# Mutating a minibinder against a DUF2087 domain-containing protein

The target is a DUF2087 domain-containing protein from Bacilli.

Target sequence: MDKIVERFMKDDKIQTIPRKEKDKIALLQYLCREFEIGHAYSEKEVNRILKRFYNDFAILRRYLVDYQLLQRDLEGKWYELAQSHHDDETSTVE

Starting binder sequence: SPMPLWDAMRRFVRENPGISNEFFWAVVDEWFRRNGLDAQFELSEEENFRRLEEIARELRAAQ

The predicted pose of the binder on its target:
């Protein structure tokens, strides 16, 4: 994580969103330490956390959901760190 | 999976109920210190999980 922070952040602010997917994912994973496991957050709470790091916090929130680092409920009201999903063919049923 | 370390981290939390956030992120930080950023995309989920468990055992034993 030190390389991602060193390259893309200054004084706890994201200077640029990485263009390479692996670097972008690593930066987004670093941000996930700001969220407590098993705690549900409102969108306003997520925005307040992310705004500490980047003014366009909505794009960060979208990335976190798109890469499945955060889960959003069906109504879009609650967010939490994504739970394990099981879809690598070790599921029980057929 | 494009994020095998992240999948392993989620499994690790599931298999270690009651783990504190502080200890969990200590294990993850040590994983990155030992393996570097690129390993998170190069190692299988199973190998990542094995290394997370190894670190957790070592941190618990270091009291």
């Amino acid at each position: 994580m030190d390389k991602i922070v060193e390259r893309f952040m200054k004084d706890d602010k994201i200077q640029t969103i990485p263009r390479k997917e692996k670097d972008k994912i690593a930066l987004l994973q670093y941000l996930c330490r700001e969220f407590e496991i098993g705690h549900a957050y409102s969108e306003k709470e997520v925005n307040r956390i992310l705004k500490r790091f980047y003014n366009d916090f909505a794009i960060l929130r979208r990335y976190l959901v798109d890469y499945q680092l955060l889960q959003r409920d069906l109504e879009g009201k609650w967010y939490e760190l994504a739970q394990s999903h099981h879809d690598d063919e070790t599921s029980t049923v057929e | 999976s494009p994020m095998p370390l992240w999948d392993a981290m989620r499994r690790f939390v599931r298999e270690n109920p009651g783990i504190s956030n502080e200890f969990f992120w200590a294990v993850v930080d040590e994983w990155f210190r030992r393996n570097g950023l690129d390993a998170q995309f190069e190692l299988s989920e199973e190998e990542n999980f094995r290394r997370l468990e190894e670190i957790a055992r070592e941190l618990r034993a270091a009291q």

All structures and binding effects here are computed, not measured, and may be mistaken.

## Trial 1: L5F + D38E

As for L5F + D38E, the binder is predicted to end up binding better than the starting design. The start has no reliable placement on the target, whereas this variant does. Binder F5, in helix 1, only grazes target Q29, while binder E38, in helix 3, forms a salt bridge with target K22. Glutamate's longer reach may help, but the two effects cannot be separated. This variant becomes the current lead.

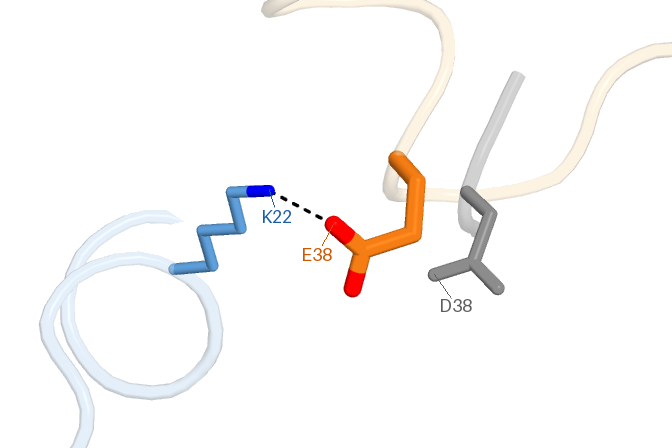
D38E beside target K22, with the old side chain in gray, the new one in orange and target residues in blue. Here and below, any dashes link polar atoms that lie close in one sampled model; the text goes by what most predictions agree on, which may be fewer bonds.

## Trial 2: Q40F + F41Y

Q40F + F41Y: a worse predicted binder than the current lead. In the lead's helix 3, Q40 hydrogen-bonds to target Q29, and F41 rests against target K22 and I25. The variant has no well-defined binding mode. Phenylalanine cannot make glutamine's hydrogen bond, and tyrosine brings a hydroxyl to a largely nonpolar contact, so either could be responsible. Neither is kept.

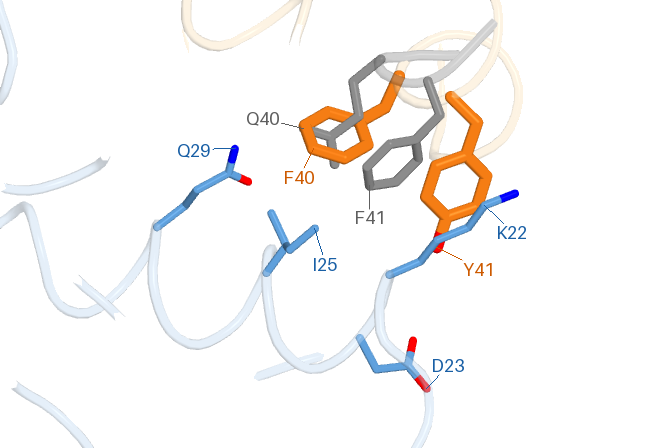
Q40F + F41Y laid onto the earlier design's pose, with target K22, D23, I25 and Q29.

## Trial 3: R10K + N21R

Model output for R10K + N21R: greatly impaired binding to the target. Binder R10, in helix 1, lies along target A82, Q83 and S84. Binder N21, in helix 2, touches target E36 and hydrogen-bonds to the backbone of target I37. Once they are replaced, the binder's position is uncertain. Lysine lacks arginine's broad, flat tip, and arginine may be too long for asparagine's close backbone contact. The current lead stands.

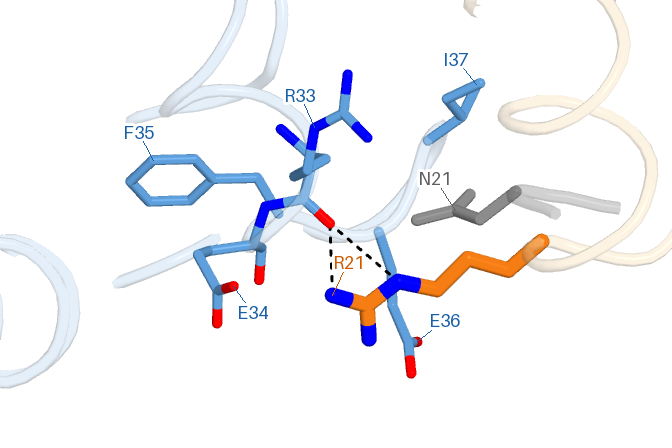
N21R with target residues R33 through I37.

## Trial 4: D29V

As for D29V, the binder is expected to bind far worse. In helix 2 of the current lead, D29 forms a salt bridge with target R33, and with valine there no convincing complex emerges. Losing the charge pair is a likely cause, although valine's branched side chain is also a modest helix former. D29 stays.

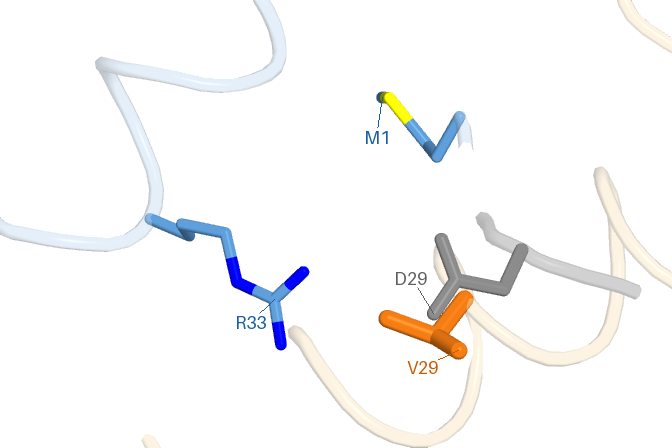
D29V with target M1 and R33.

## Trial 5: W6M

W6M: essentially no change in predicted binding. Binder W6, in helix 1, hydrogen-bonds to the backbone of target Q68 and leans on target L69 and A82. Methionine gives up the hydrogen bond but packs against target Q29 and L69, which suggests that a flexible nonpolar side chain can compensate in this setting. The current lead keeps W6.

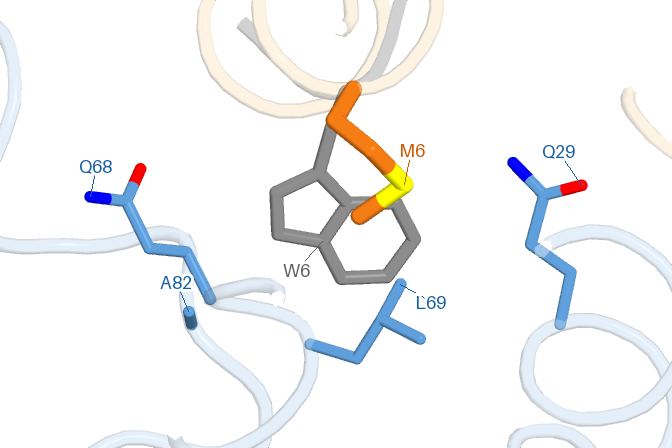
W6M with target Q29, Q68, L69 and A82.

## Trial 6: Q40P

Model output for Q40P: severely impaired binding. The side chain that hydrogen-bonds to target Q29 is removed, and the binder no longer settles in a clear position. Proline also lacks the backbone NH used in helical hydrogen bonding, so it may distort helix 3. The mutation is dropped.

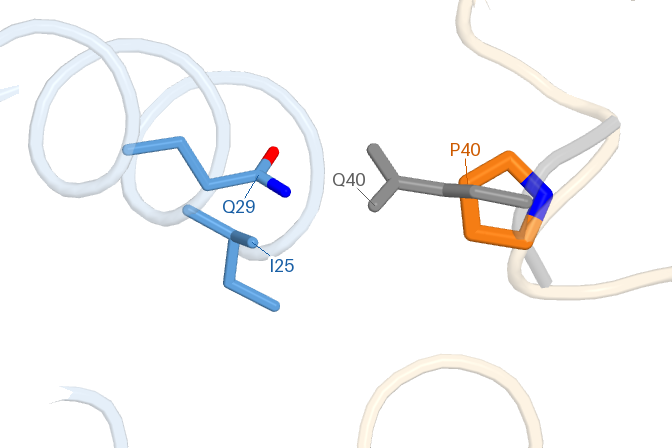
Q40P with target I25 and Q29.

## Trial 7: Q40L

As for Q40L, the modelled binder ends up binding worse. Leucine is close to glutamine in size and comfortable in a helix, yet the variant has no dependable placement. Since leucine cannot hydrogen-bond to target Q29, the result points to the polar amide as the useful part of binder Q40. The current lead is unchanged.

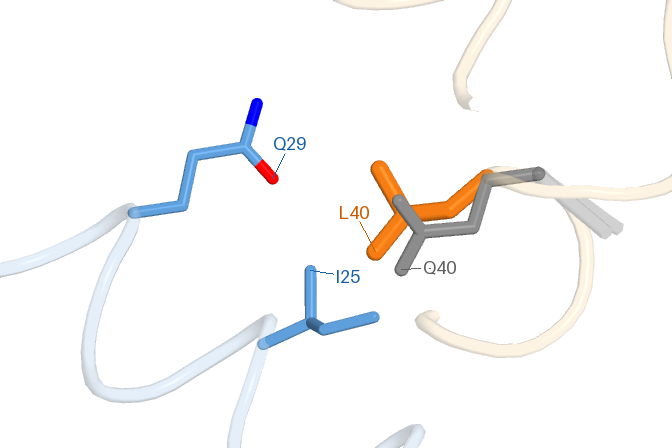
Q40L with target I25 and Q29.

## Trial 8: F24I + W25K

F24I + W25K: a far worse binder by prediction. In the current lead's helix 2, F24 covers target I37, and W25 lies against target C32 and R33. The variant loses both aromatic rings and cannot be placed with confidence. Reduced packing surface could explain this, as could a new positive charge near target R33. Both mutations are discarded.

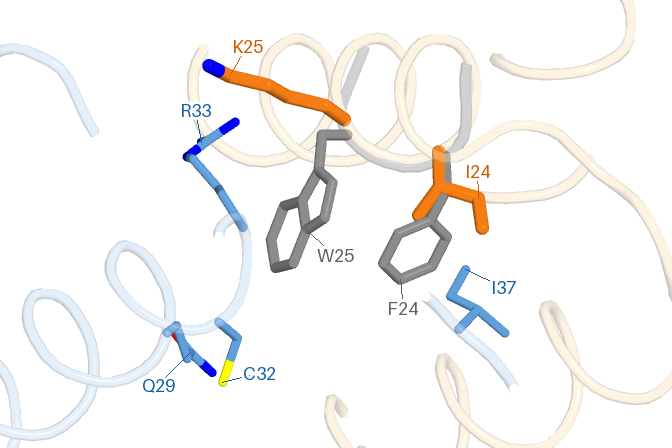
F24I + W25K laid onto the earlier design's pose, with target Q29, C32, R33 and I37.

## Trial 9: I19L + W31F

Model output for I19L + W31F: impaired binding. Neither binder I19, in a loop, nor binder W31, in helix 2, touches the target consistently, yet the variant loses its defined binding mode. The contacts do not explain this, though a change in the binder's internal packing is possible. The current lead stays.

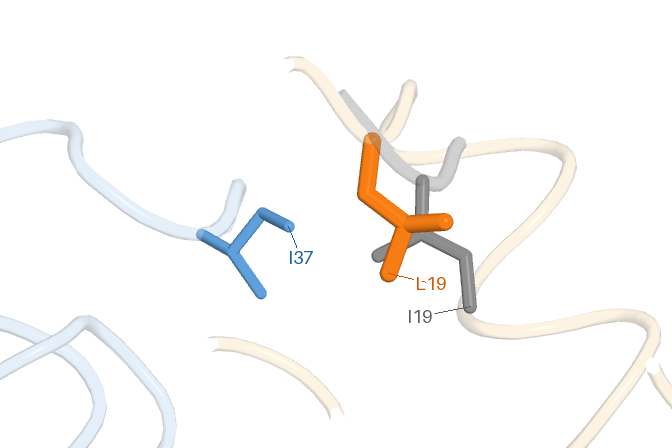
I19L with target I37.

## Trial 10: W25H

As for W25H, predicted binding ends up far worse. Tryptophan's contact with target C32 and R33 gives way to an uncertain complex. Histidine is also aromatic and has a ring NH, but it is smaller and more polar, so this site appears to need the large nonpolar face of the indole ring. Binder W25 is retained.

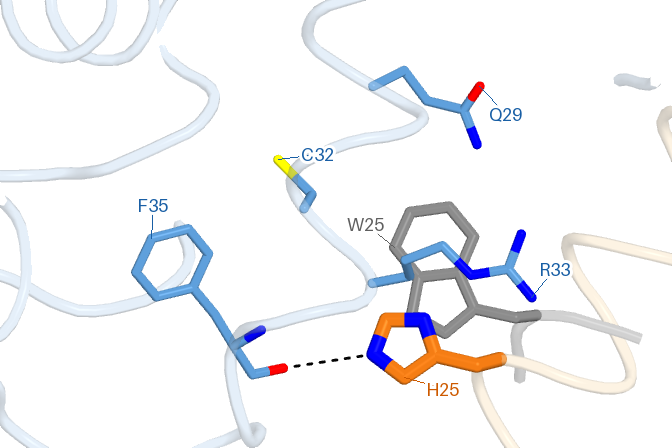
W25H with target Q29, C32, R33 and F35.

## Trial 11: R10D + F41R

R10D + F41R: a much worse computed binder. The current lead sets R10 against target A82, Q83 and S84, and F41 against target K22 and I25, while the variant has no credible fit. Aspartate may be too short for the first patch, and arginine may be repelled by target K22 at the second. Their shares of the loss are unknown, and neither is kept.

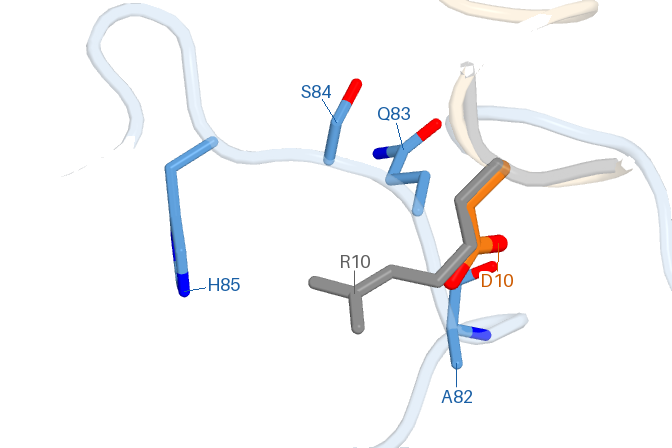
R10D laid onto the earlier design's pose, with target A82, Q83, S84 and H85.

## Trial 12: L37V + Q40Y

Model output for L37V + Q40Y: weaker binding to the target. In helix 3, binder L37 packs against target I4 and A26, and binder Q40 hydrogen-bonds to target Q29. The mutated binder's placement is unresolved. Valine may fall short of the nonpolar patch, and tyrosine is a bulky substitute for an amide. The result fits the earlier losses at position 40 without isolating a cause. The current lead holds.

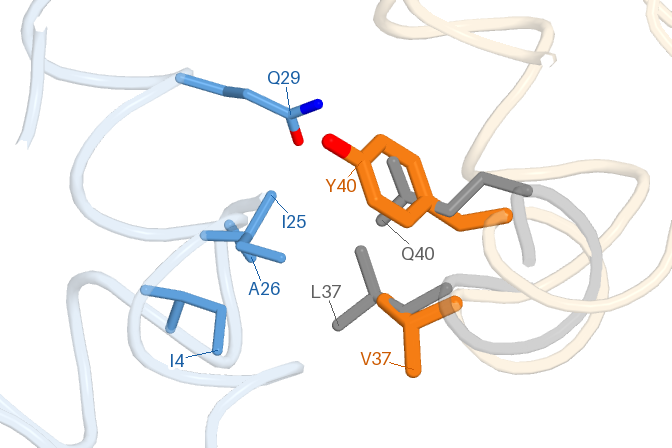
L37V + Q40Y laid onto the earlier design's pose, with target I4, I25, A26 and Q29.

## Trial 13: L37I + E58D

As for L37I + E58D, the binder is predicted to bind better. Where binder L37 meets target I4 and A26, isoleucine meets target M1 and I4. Binder position 58, in helix 4, makes no lasting target contact before or after. Isoleucine keeps leucine's bulk in a different shape and may suit the target's N-terminal end, but a contribution from E58D cannot be excluded. Both mutations enter the current lead.

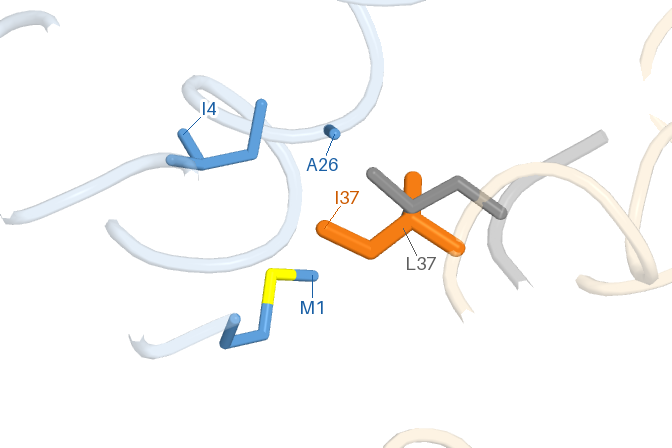
L37I with target M1, I4 and A26.

## Trial 14: I37P

I37P: a far worse predicted binder. The current lead's I37 nestles against target M1 and I4, whereas the proline variant finds no clear seat on the target. Proline offers less nonpolar reach and constrains the backbone, so it plausibly disturbs both this packing and helix 3. Isoleucine stays.

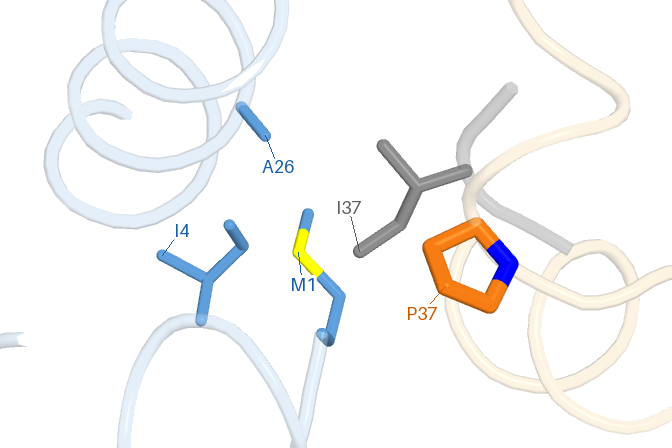
I37P with target M1, I4 and A26.

## Trial 15: R14K + D29P

Model output for R14K + D29P: strongly impaired binding. Binder R14, in helix 1, only brushes target H85, while binder D29 pairs with target R33. No reliable complex remains after mutation. D29P is the likelier cause, since it removes the same salt bridge as D29V and puts proline in helix 2, but R14K is not tested alone. Neither is carried forward.

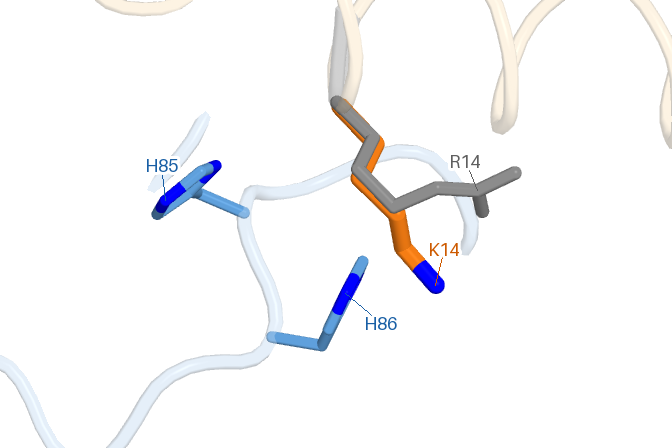
R14K laid onto the earlier design's pose, with target H85 and H86.

## Trial 16: N21R

As for N21R, the binder is expected to end up binding far worse. Asparagine sits against target E36 and hydrogen-bonds to the backbone of target I37, whereas arginine leaves the binding mode undefined. A short polar side chain seems to suit this target loop. N21R alone could therefore account for the loss in trial 3, though that does not show R10K to be harmless. The current lead keeps N21.

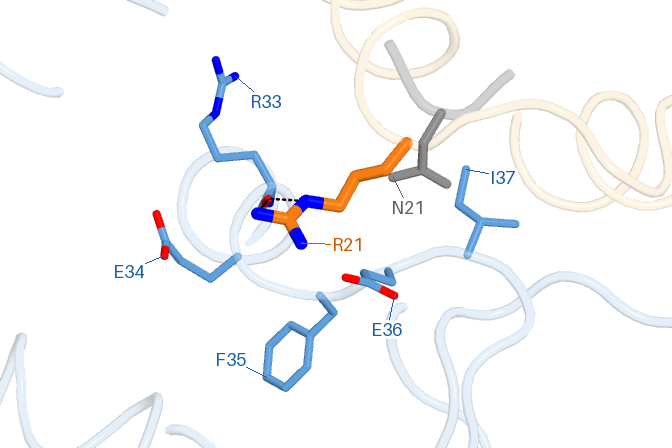
N21R beside target R33, E34, F35, E36 and I37.

## Trial 17: F5I + F24I

F5I + F24I: a much worse binder in the prediction. Binder F5 makes only glancing contact with target Q29, while binder F24 presses against target I37 and Q83. The variant has no trustworthy placement. Both trials containing F24I fare badly, which suggests that the flat ring matters, but each includes a second mutation. Both phenylalanines remain.

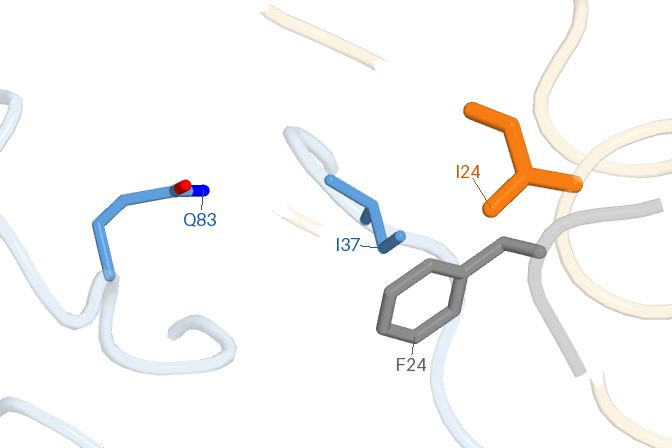
F24I with target I37 and Q83.

## Trial 18: V28N

Model output for V28N: greatly improved binding to the target. Binder position 28, in helix 2, has no persistent target contact as either valine or asparagine, and the changes appear elsewhere. Binder W6 gains a hydrogen bond to the backbone of target L69. Binder W25 gains one to the backbone of target F35 and also packs against target L81. Meanwhile, binder E38 loses its salt bridge with target K22.

The benefit seems indirect, perhaps a shift that seats both tryptophans better, although the contacts do not show how asparagine brings this about. This variant becomes the current lead.

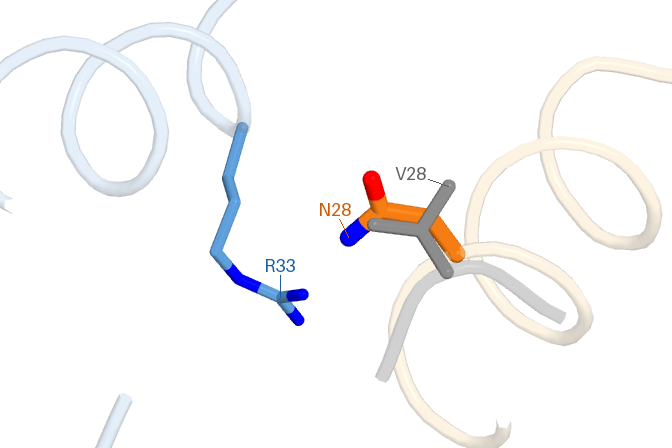
V28N with target R33.

## Trial 19: W6F + V13L

As for W6F + V13L, computed binding ends up far worse. The current lead's W6 packs among target Q29, C32, L69 and Q83, with hydrogen bonds to target Q83 and the backbone of target L69. Phenylalanine keeps only the packing against target L69. Binder position 13, also in helix 1, shifts its contact from target Q83 to S84.

Elsewhere, binder M3 leaves target L69 and binder W25 loses target F35 and L81, while binder E38 regains its salt bridge with target K22. Tryptophan may matter more in this arrangement than it does in trial 5, where methionine is tolerated, or the larger leucine may displace helix 1. Neither mutation is kept.

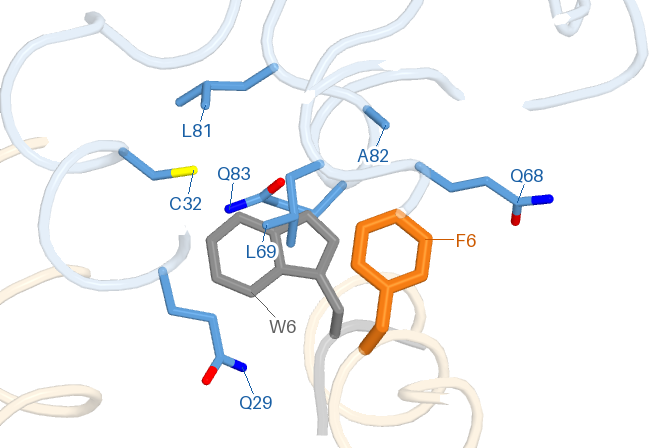
W6F with target Q29, C32, Q68, L69, L81, A82 and Q83.

## L5F + V28N + L37I + D38E + E58D

The best design overall is the lead from trial 18, which is predicted to bind far better than the start and has a confidently modelled interface.

Final binder sequence: SPMPFWDAMRRFVRENPGISNEFFWAVNDEWFRRNGIEAQFELSEEENFRRLEEIARDLRAAQ

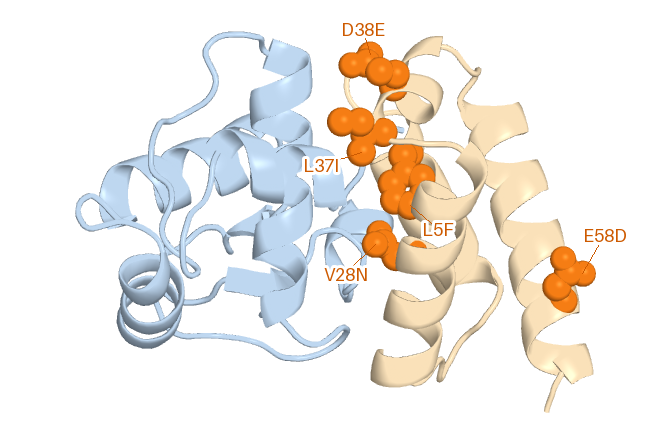
The whole final complex, with the target in pale blue, the binder in pale orange and side chains that differ from the start as orange spheres.

## What this target wants from a binder

The predictions favor large aromatic side chains flanked by well-matched polar ones. On binder helix 2, W25 covers target C32, R33 and L81 and hydrogen-bonds to the backbone of target F35. The short amide of binder N21 reaches the backbone of target I37, and the negative charge of binder D29 pairs with target R33. Single mutations support all three choices. The case for binder F24, against target I37 and Q83, rests on paired mutations. Asparagine is strongly favored over valine at binder position 28, apparently for indirect reasons.

On binder helix 1, W6 is the main anchor, around target L69 and Q83, although methionine serves about as well in an earlier lead. Binder M9, R10 and V13 also gather around target Q83. On binder helix 3, the predictions favor a full-sized aliphatic residue at position 37 for target M1, I4 and A26, and glutamine at position 40 for target Q29. Binder F41 supplies a nonpolar ring against target K22 and I25, though it is never mutated alone. The salt bridge from binder E38 appears dispensable: the best design lacks it and even leaves E38 near the like charge of target D23.

The predictions argue against proline in the contacting helices, smaller polar replacements for W25, arginine at binder position 21, and nonpolar replacements for D29 or Q40. Binder residues with no steady target contact also deserve care, since mutating them can move predicted binding in either direction.